The starting design was a 69-residue minibinder set against SMU1, a WD40 repeat-containing protein from a fungus.

Target sequence: MWDLKTGELLRTFAGHTRGLACVQFDGKTIVSGSSDQLIKVWEADSGQCIQTLRGHKDLVRTLHFTGGRRAVSGSYDQTIKVWDIVSGECTLDLKDVHTSWVFDVQFDTSRIVSTSQDQKIVIWDFSKELHVSDID

Starting binder: MSELYKREKVGDYTIEVYRKRDKNGNPIIEIIVTSKSGLKIILEFANADDDSKRVVLRAIVRYYKRKSQ

In silico complex, binder last:
């Protein structure tokens, strides 16, 4: 906050080597996907890159991020990946869902919905995969 | 030199998107968010080509639409 008198705060988000194909912003955290095959997580207040999420093999076309720990990405590599943006881990990798470029993904607590160049809309419902053996 | 791409009002905020280049000619997308009180937040995305301007604007507008509810 070095320029509080004017009310201006400049933040620079540098690190991607190619253009951005998707961006999500929750007010504190920016999540970006790029033609450079990377997803980057930034602290909006500082411009600091706090994670680089690697694993996609082509352009990261779409992201869904609503402010929690999870982001979901879809790529021209035909996969959908779920990430823990705090640890940087890919926690779910959906490789056989689409046969072409993934255009859009969204998620909620139990489902991922995706669309693709393959002309399919796919719903991955993982609520039935939950097993709670002990209640904390 | 900067070039205004779009100006949008969202509630009490004004969001402006500029196309710029750094001294080496690399493309920059700059977003300026001005609040009702005149507070400005300036966000610059390095190596952000012309196609980047739409995705950045959409993310920022979406956030400020929710904030204005």
């Amino acid at each position: 906050m070095w320029d509080l008198k004017t009310g201006e705060l400049l933040r620079t988000f540098a690190g991607h080597t190619r253009g951005l194909a998707c961006v999500q912003f929750d007010g504190k955290t920016i999540v970006s996907g790029s033609s450079d095959q990377l997803i980057k997580v930034w602290e909006a207040d500082s411009g600091q890159c706090i994670q680089t999420l690697r694993g996609h093999k082509d352009l990261v076309r779409t992201l869904h991020f609503t402010g929690g720990r999870r982001a979901v990405s879809g790529s021209y590599d035909q996969t959908i990946k779920v990430w823990d943006i705090v640890s940087g881990e890919c926690t779910l990798d959906l490789k056989d869902v689409h046969t072409s470029w993934v255009f859009d993904v969204q998620f909620d607590t139990s489902r991922i919905v995706s669309t693709s160049q393959d002309q399919k809309i796919v719903i991955w419902d993982f609520s039935k995969e939950l097993h709670v053996s002990d209640i904390d | 030199m900067s070039e205004l791409y779009k100006r949008e009002k969202v509630g009490d905020y004004t969001i402006e998107v500029y196309r710029k280049r750094d001294k080496n000619g690399n493309p920059i997308i700059e977003i300026i968010v001005t609040s009702k009180s005149g507070l400005k937040i300036i966000l610059e995305f390095a190596n952000a080509d012309d196609d980047s301007k739409r995705v950045v604007l959409r993310a920022i507008v979406r956030y400020y639409k929710r904030k204005s509810q």

The binder's fourth strand, from Leu39 to Ala46, ran alongside target Gly7 to Phe13, joined to it by backbone hydrogen bonds. The binder's helix, from Ser52 to Tyr63, lay across target Leu20 to Gly27. All structures and binding effects here were model predictions, and experiments might show otherwise. Each step altered the working design, meaning the best one found up to that point.

## Step 1: Position 37

Binder serine 37, a loop residue with no lasting target contact, was swapped to asparagine. The variant was predicted to bind about as well as the starting design, which was retained. Asparagine made no lasting contact either, probably explaining the indifference.

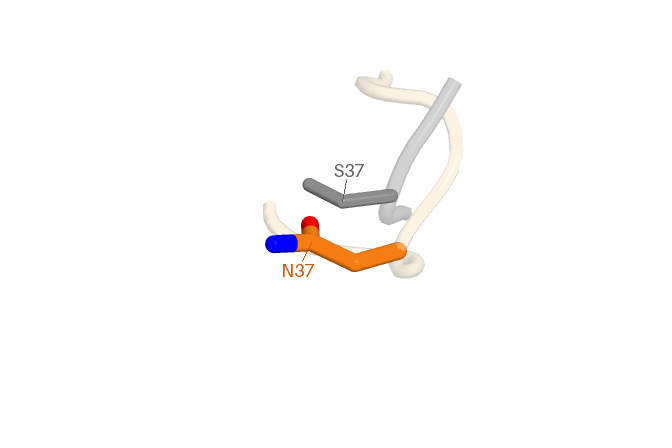
Serine 37 to asparagine, with the old side chain gray and the new one orange; target residues, blue in close-ups, were too distant to draw. Throughout, dashed lines are the polar contacts of just the one model drawn; a bond that most other predictions lack is treated as absent in the text.

## Step 2: Position 44

Binder glutamate 44 was swapped to isoleucine. It had rested on target Leu10 and Thr12, its backbone bonded to Arg11 and Phe13. Given this swap, the variant was expected to fall short of the working design in binding. The same contacts remained, so they did not explain the loss.

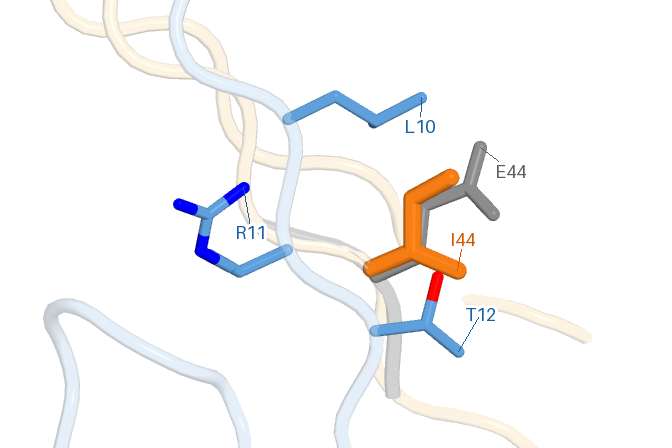
Glutamate 44 to isoleucine, beside target Leu10, Arg11 and Thr12.

## Step 3: Position 43

Binder leucine 43, which touched target Arg11 and Phe13, was swapped to phenylalanine. This appeared to leave predicted affinity far higher, and the variant became the working design. The ring kept both contacts and also reached target Phe25 and Ile30, probably filling a hydrophobic hollow better than leucine had. Binder Ile42 gained a hydrogen bond to target Arg11, while binder Ile60 slipped away from target Phe25.

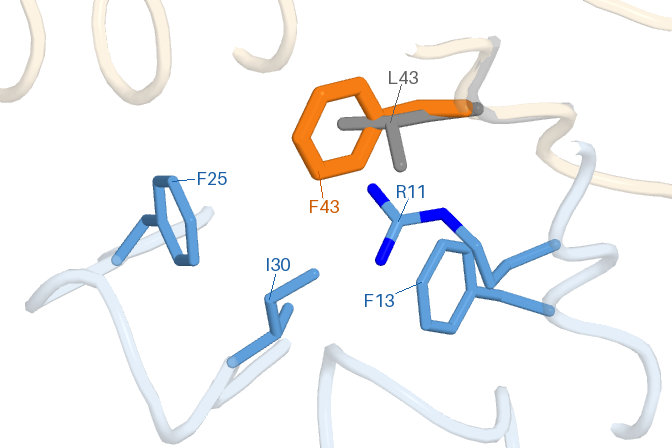
Leucine 43 to phenylalanine, among target Arg11, Phe13, Phe25 and Ile30.

## Step 4: Positions 44 and 56

Binder glutamate 44, lying over target Leu10 and Thr12, went to serine, and valine 56, which grazed target Leu20 and Val23, to tryptophan. The model indicated that the variant would lose much affinity. Serine lost both side-chain contacts. Tryptophan met target Phe13, Leu20, Val23 and Ile30 and bonded to the His16 backbone, but binder Phe43 lost target Ile30 and binder Phe45 lost target Leu20. Crowding or the shortened side chain at 44 could have been responsible.

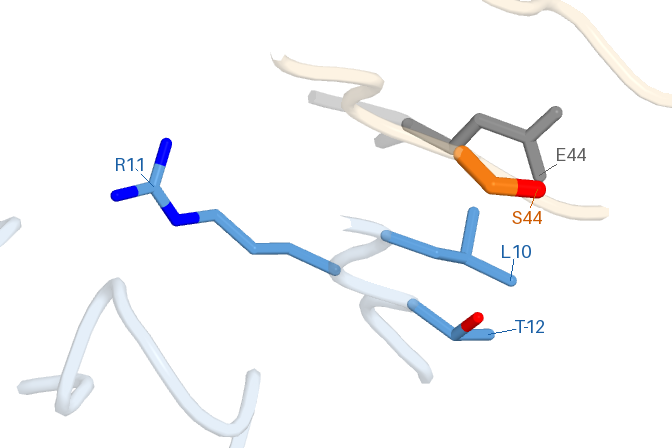
Glutamate 44 to serine, beside target Leu10, Arg11 and Thr12.

## Step 5: Positions 39 and 52

Binder leucine 39, which sat on target Gly7, went to phenylalanine, and serine 52, hydrogen-bonded to the backbone of target Leu20, to leucine. This variant was predicted to be a far weaker binder than the working design. It could not be placed reliably on the target. Leucine lacked serine's hydroxyl, a plausible cost, but neither swap was tested alone.

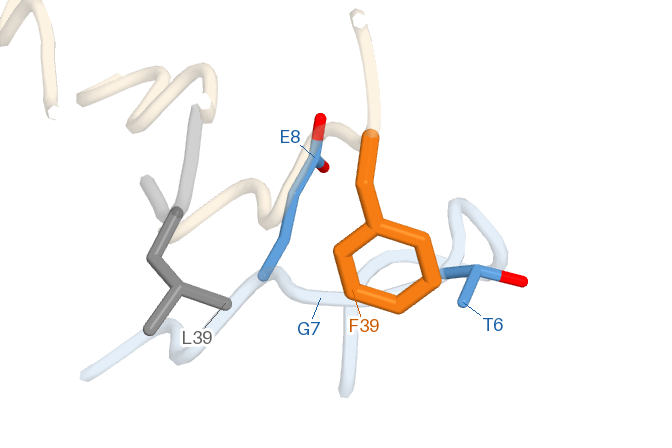
Leucine 39 to phenylalanine, laid onto the earlier pose near target Thr6, Gly7 and Glu8.

## Step 6: Position 41

Binder isoleucine 41, which only brushed target Leu9 and Arg11, was swapped to lysine. With lysine there, binding was expected to fall below that of the working design. Lysine found no stable partner, and binder Ile42 lost a hydrogen bond to target Arg11. Repulsion between the positive lysine and arginine was a likely cause.

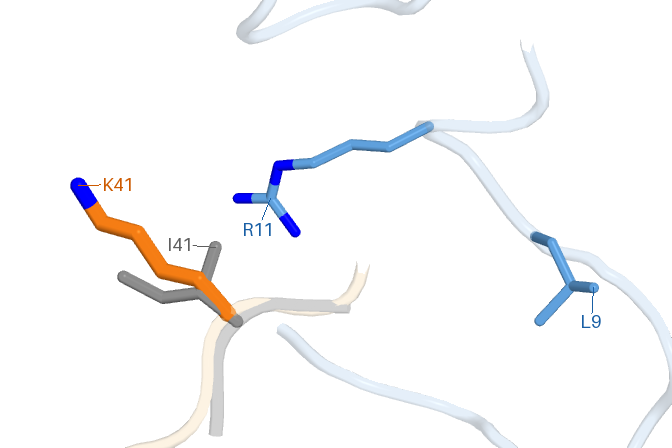
Isoleucine 41 to lysine, near target Leu9 and Arg11.

## Step 7: Positions 42 and 63

Binder isoleucine 42 went to glutamate and tyrosine 63 to valine. The isoleucine had lain against target Glu8 and Leu10, the tyrosine against target Phe25, Asp26 and Gly27. Together the swaps seemed to leave computed affinity far lower. No dependable binding arrangement emerged. An acid beside target Glu8 might have hurt, as might losing the ring at 63.

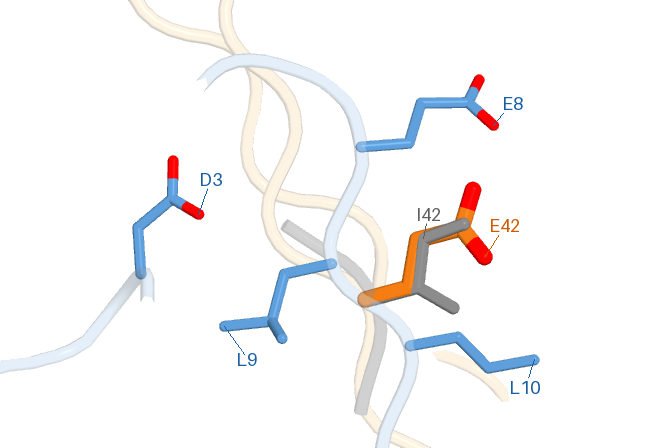
Isoleucine 42 to glutamate, with target Asp3, Glu8, Leu9 and Leu10.

## Step 8: Position 55

Binder valine 55, which covered target Leu20 through Val23, was swapped to serine. The prediction was that affinity would drop sharply. Serine touched target Cys22 and bonded to the Val23 backbone, but gave up Leu20 and Ala21. A hydrogen bond was apparently a poor exchange for covering this nonpolar patch.

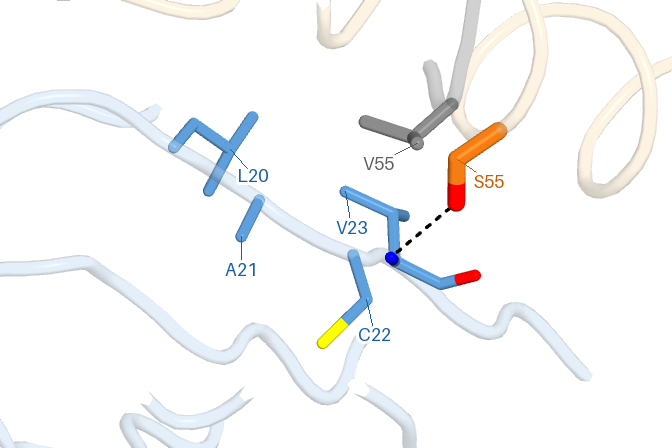
Valine 55 to serine, against target Leu20, Ala21, Cys22 and Val23.

## Step 9: Positions 41 and 44

Binder isoleucine 41, at the fringe of target Leu9 and Arg11, went to aspartate, and glutamate 44, over target Leu10 and Thr12, to arginine. The variant was modelled as a stronger binder and became the working design. Asp41 formed a salt bridge with target Arg11, while Arg44 kept glutamate's contacts and binder Phe45 lost target Ile30. The charge pairing was a plausible reason, consistent with lysine's result, though this step could not separate the swaps.

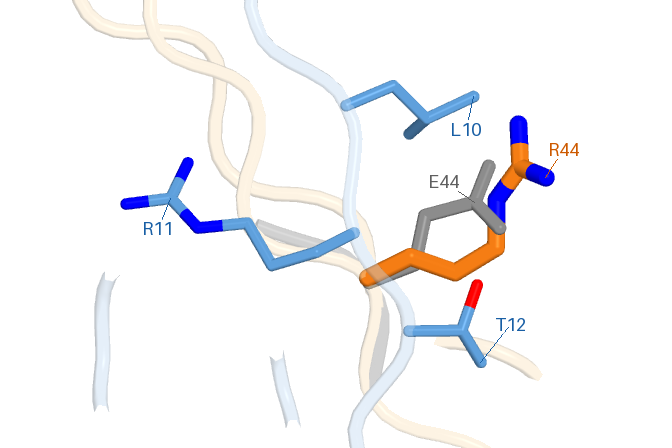
Glutamate 44 to arginine, beside target Leu10, Arg11 and Thr12.

## Step 10: Positions 43 and 63

Binder phenylalanine 43, nestled among target Arg11, Phe13, Phe25 and Ile30, went to tyrosine, and tyrosine 63, over target Phe25 to Gly27, to isoleucine. Given both swaps, binding was expected to fall far short of the working design's. The model settled on no trustworthy complex. Burying a hydroxyl at 43 or removing the ring at 63 could each have contributed.

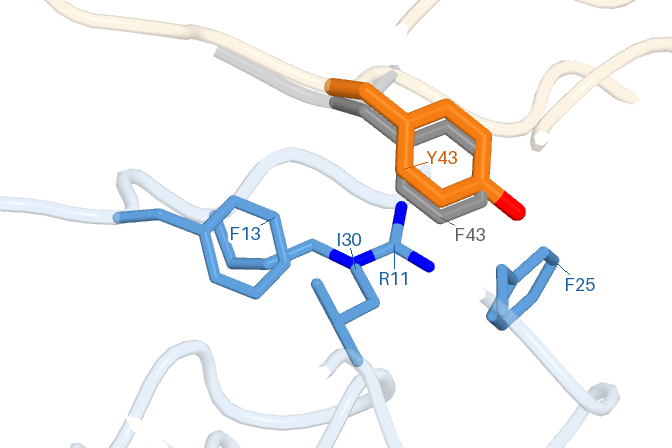
Phenylalanine 43 to tyrosine, laid onto the earlier pose among target Arg11, Phe13, Phe25 and Ile30.

## Step 11: Positions 52 and 59

Binder serine 52, bonded to target Leu20, went to alanine, and alanine 59, seated on target Val23 and Gln24, to glycine. The pair appeared to leave predicted affinity much lower. The binder's placement became uncertain. Alanine could not supply serine's hydrogen bond, and glycine may have loosened the helix, but their shares were unknown.

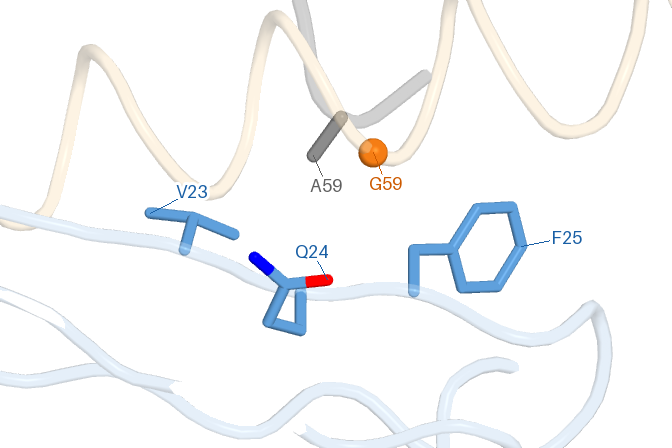
Alanine 59 to glycine, laid onto the earlier pose by target Val23, Gln24 and Phe25.

## Step 12: Positions 41 and 52

Binder aspartate 41, paired with target Arg11, went to glutamate, and serine 52, bonded to target Leu20, to methionine. The variant was predicted to lose a great deal of affinity. Glutamate kept the salt bridge and reached target Trp2. Methionine touched Leu20 without the hydrogen bond, and binder Val55 lost target Leu20 and Ala21. This suggested, without proving, that bulk at 52 unseated the helix.

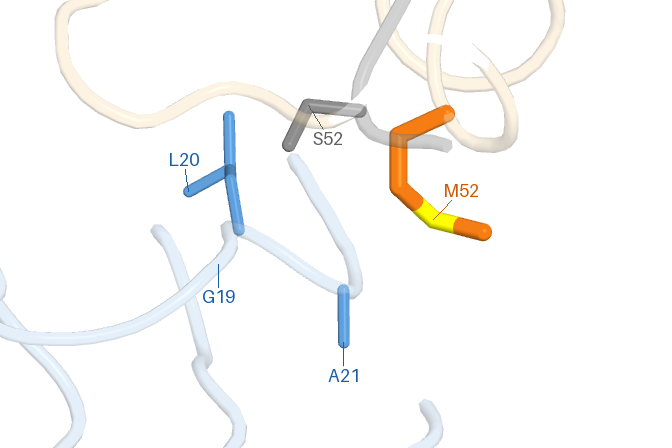
Serine 52 to methionine, by target Gly19, Leu20 and Ala21.

## Step 13: Positions 42 and 49

Binder isoleucine 42, against target Glu8 and Leu10, went to phenylalanine, and aspartate 49, a loop residue skimming target Gly19, to histidine. This variant was computed to be a weaker binder than the working design. Phe42 kept isoleucine's contacts, and His49 made none that lasted. However, binder Lys40 lost its backbone bonds to target Gly7 and Leu9, so the larger ring may have lifted that end of the strand.

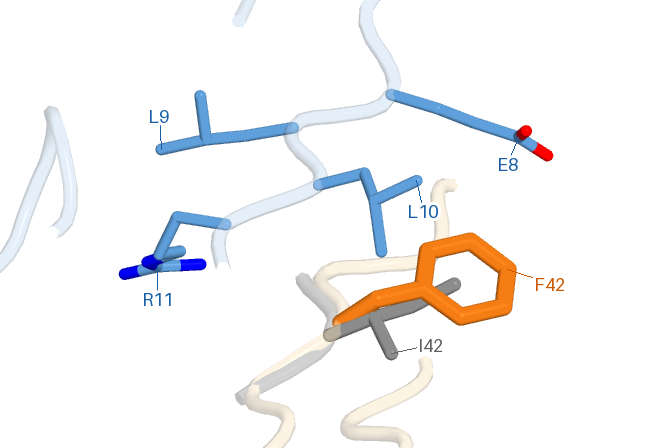
Isoleucine 42 to phenylalanine, along target Glu8, Leu9, Leu10 and Arg11.

## Step 14: Positions 59 and 64

Binder alanine 59, on target Val23 and Gln24, went to leucine, and tyrosine 64, which had no regular target partner, to arginine. With these swaps, binding was expected to trail the working design's by a wide margin. Leucine touched target Val23 and Phe25, while Arg64 stayed unengaged. The binder shifted and its Tyr63 lost target Asp26, perhaps because leucine was too large for the gap.

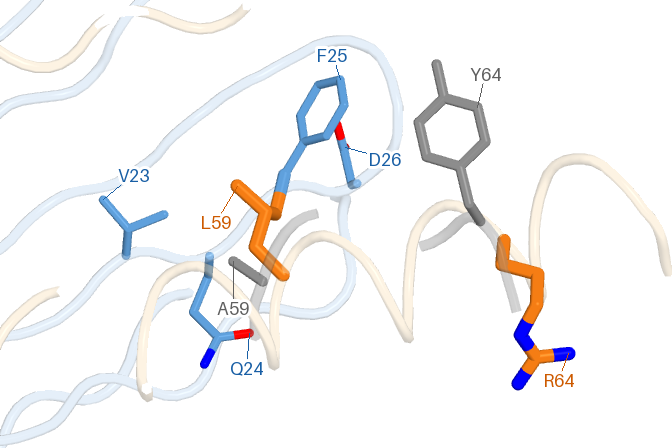
Alanine 59 to leucine and tyrosine 64 to arginine, with target Val23 to Asp26.

## Step 15: Positions 40 and 63

Binder lysine 40, touching target Glu8 and backbone-bonded to Gly7 and Leu9, went to arginine, and tyrosine 63, over target Phe25 to Gly27, to phenylalanine. This seemed to leave predicted affinity about where it was, and neither swap was kept. Arginine added a salt bridge to Glu8, while binder Phe45 lost target Leu20. Phe63 preserved tyrosine's contacts, suggesting that the ring mattered more than the hydroxyl.

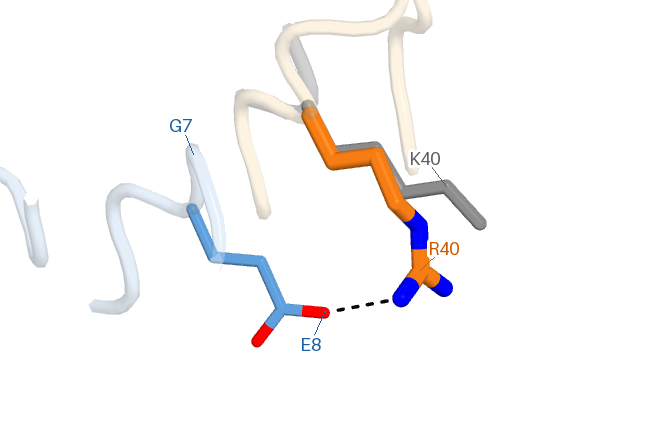
Lysine 40 to arginine, beside target Gly7 and Glu8.

## Step 16: Positions 43 and 59

Binder phenylalanine 43, among target Arg11, Phe13, Phe25 and Ile30, went to tyrosine, and alanine 59, on target Val23 and Gln24, to methionine. The model suggested that affinity would fall steeply. It gave no credible placement from which to read contacts. A buried hydroxyl and crowding at 59 were both possible causes.

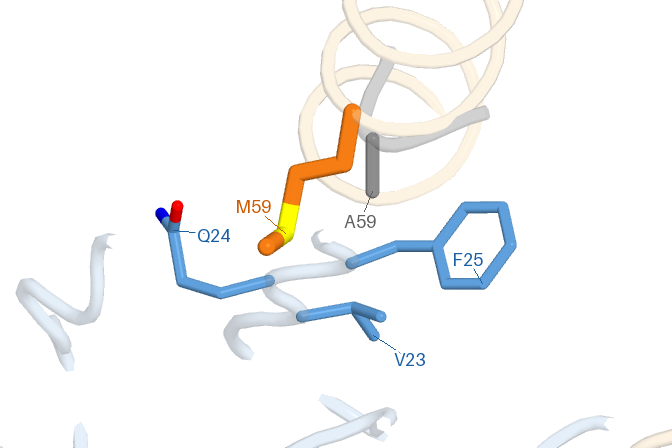
Alanine 59 to methionine, laid onto the earlier pose by target Val23, Gln24 and Phe25.

## Step 17: Position 60

Binder isoleucine 60, by now scarcely reaching target Phe25, was swapped to phenylalanine. The variant was predicted to be a stronger binder and became the working design. The new ring lay against Phe25. Binder Phe43 gave up target Phe25 and Ile30, while binder Phe45 regained Ile30. The rings probably shared this hydrophobic surface more effectively.

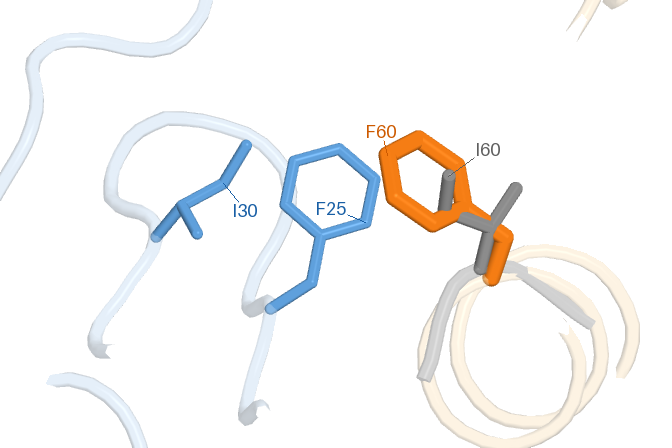
Isoleucine 60 to phenylalanine, with target Phe25 and Ile30.

## Step 18: Positions 51 and 59

Binder aspartate 51, which grazed target Leu20, went to alanine, and alanine 59, on target Val23 and Gln24, to valine. Given this pair, the variant was expected to bind less well than the working design. Ala51 held no contact. Valine added target Phe25, but binder Ser52 and Val55 no longer nestled against target Leu20, as though extra bulk had tilted the helix.

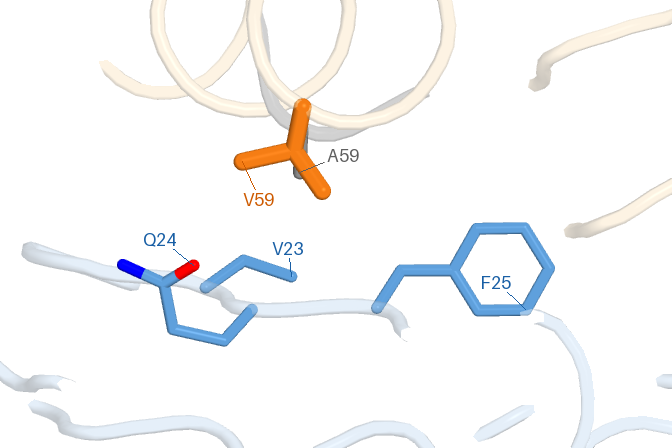
Alanine 59 to valine, by target Val23, Gln24 and Phe25.

## Step 19: Position 44

Binder arginine 44, over target Leu10 and Thr12, was swapped back to glutamate. This appeared to leave computed affinity essentially unchanged, so arginine stayed. The contacts were the same. The sign of the charge evidently mattered little here, pointing to Asp41 as the source of the gain in step 9.

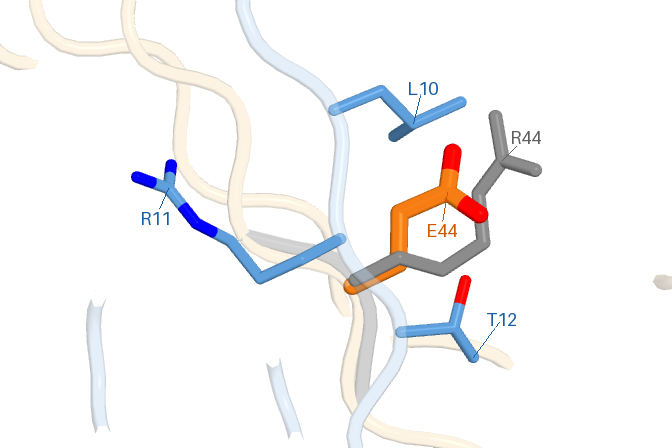
Arginine 44 to glutamate, beside target Leu10, Arg11 and Thr12.

## The resulting design

The best design carried four swaps: isoleucine 41 to aspartate, leucine 43 to phenylalanine, glutamate 44 to arginine and isoleucine 60 to phenylalanine. It was predicted to bind far better than the start, with a confidently modelled interface.

Final binder: MSELYKREKVGDYTIEVYRKRDKNGNPIIEIIVTSKSGLKDIFRFANADDDSKRVVLRAFVRYYKRKSQ

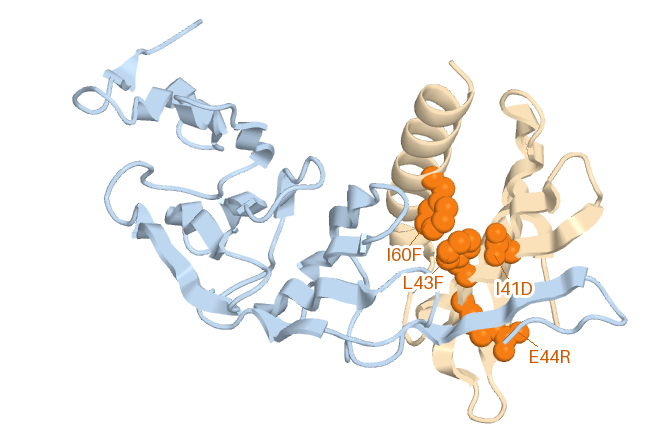
The final complex, with the target pale blue, the binder pale orange and side chains differing from the start as orange spheres.

## What the target wanted

The predictions favored a binder strand paired by its backbone from Lys40 to Ala46, with aspartate at 41 facing target Arg11 and phenylalanines at 43, 45 and 60 covering target Phe13, Leu20, Phe25 and Ile30. Binder position 44 suited a long polar side chain of either charge, and 55 a nonpolar one such as valine. Lysine at 41, isoleucine at 44 and serine at 55 each lowered predicted binding.

Less certainly, because the evidence came from paired swaps, the predictions favored binder isoleucine at 42, a hydrogen-bonding serine at 52, alanine at 59 and an aromatic ring at 63. They argued against a hydroxyl on the ring at 43, glycine at 59, and added bulk at 52, 56 or 59, where the helix ran close to the target.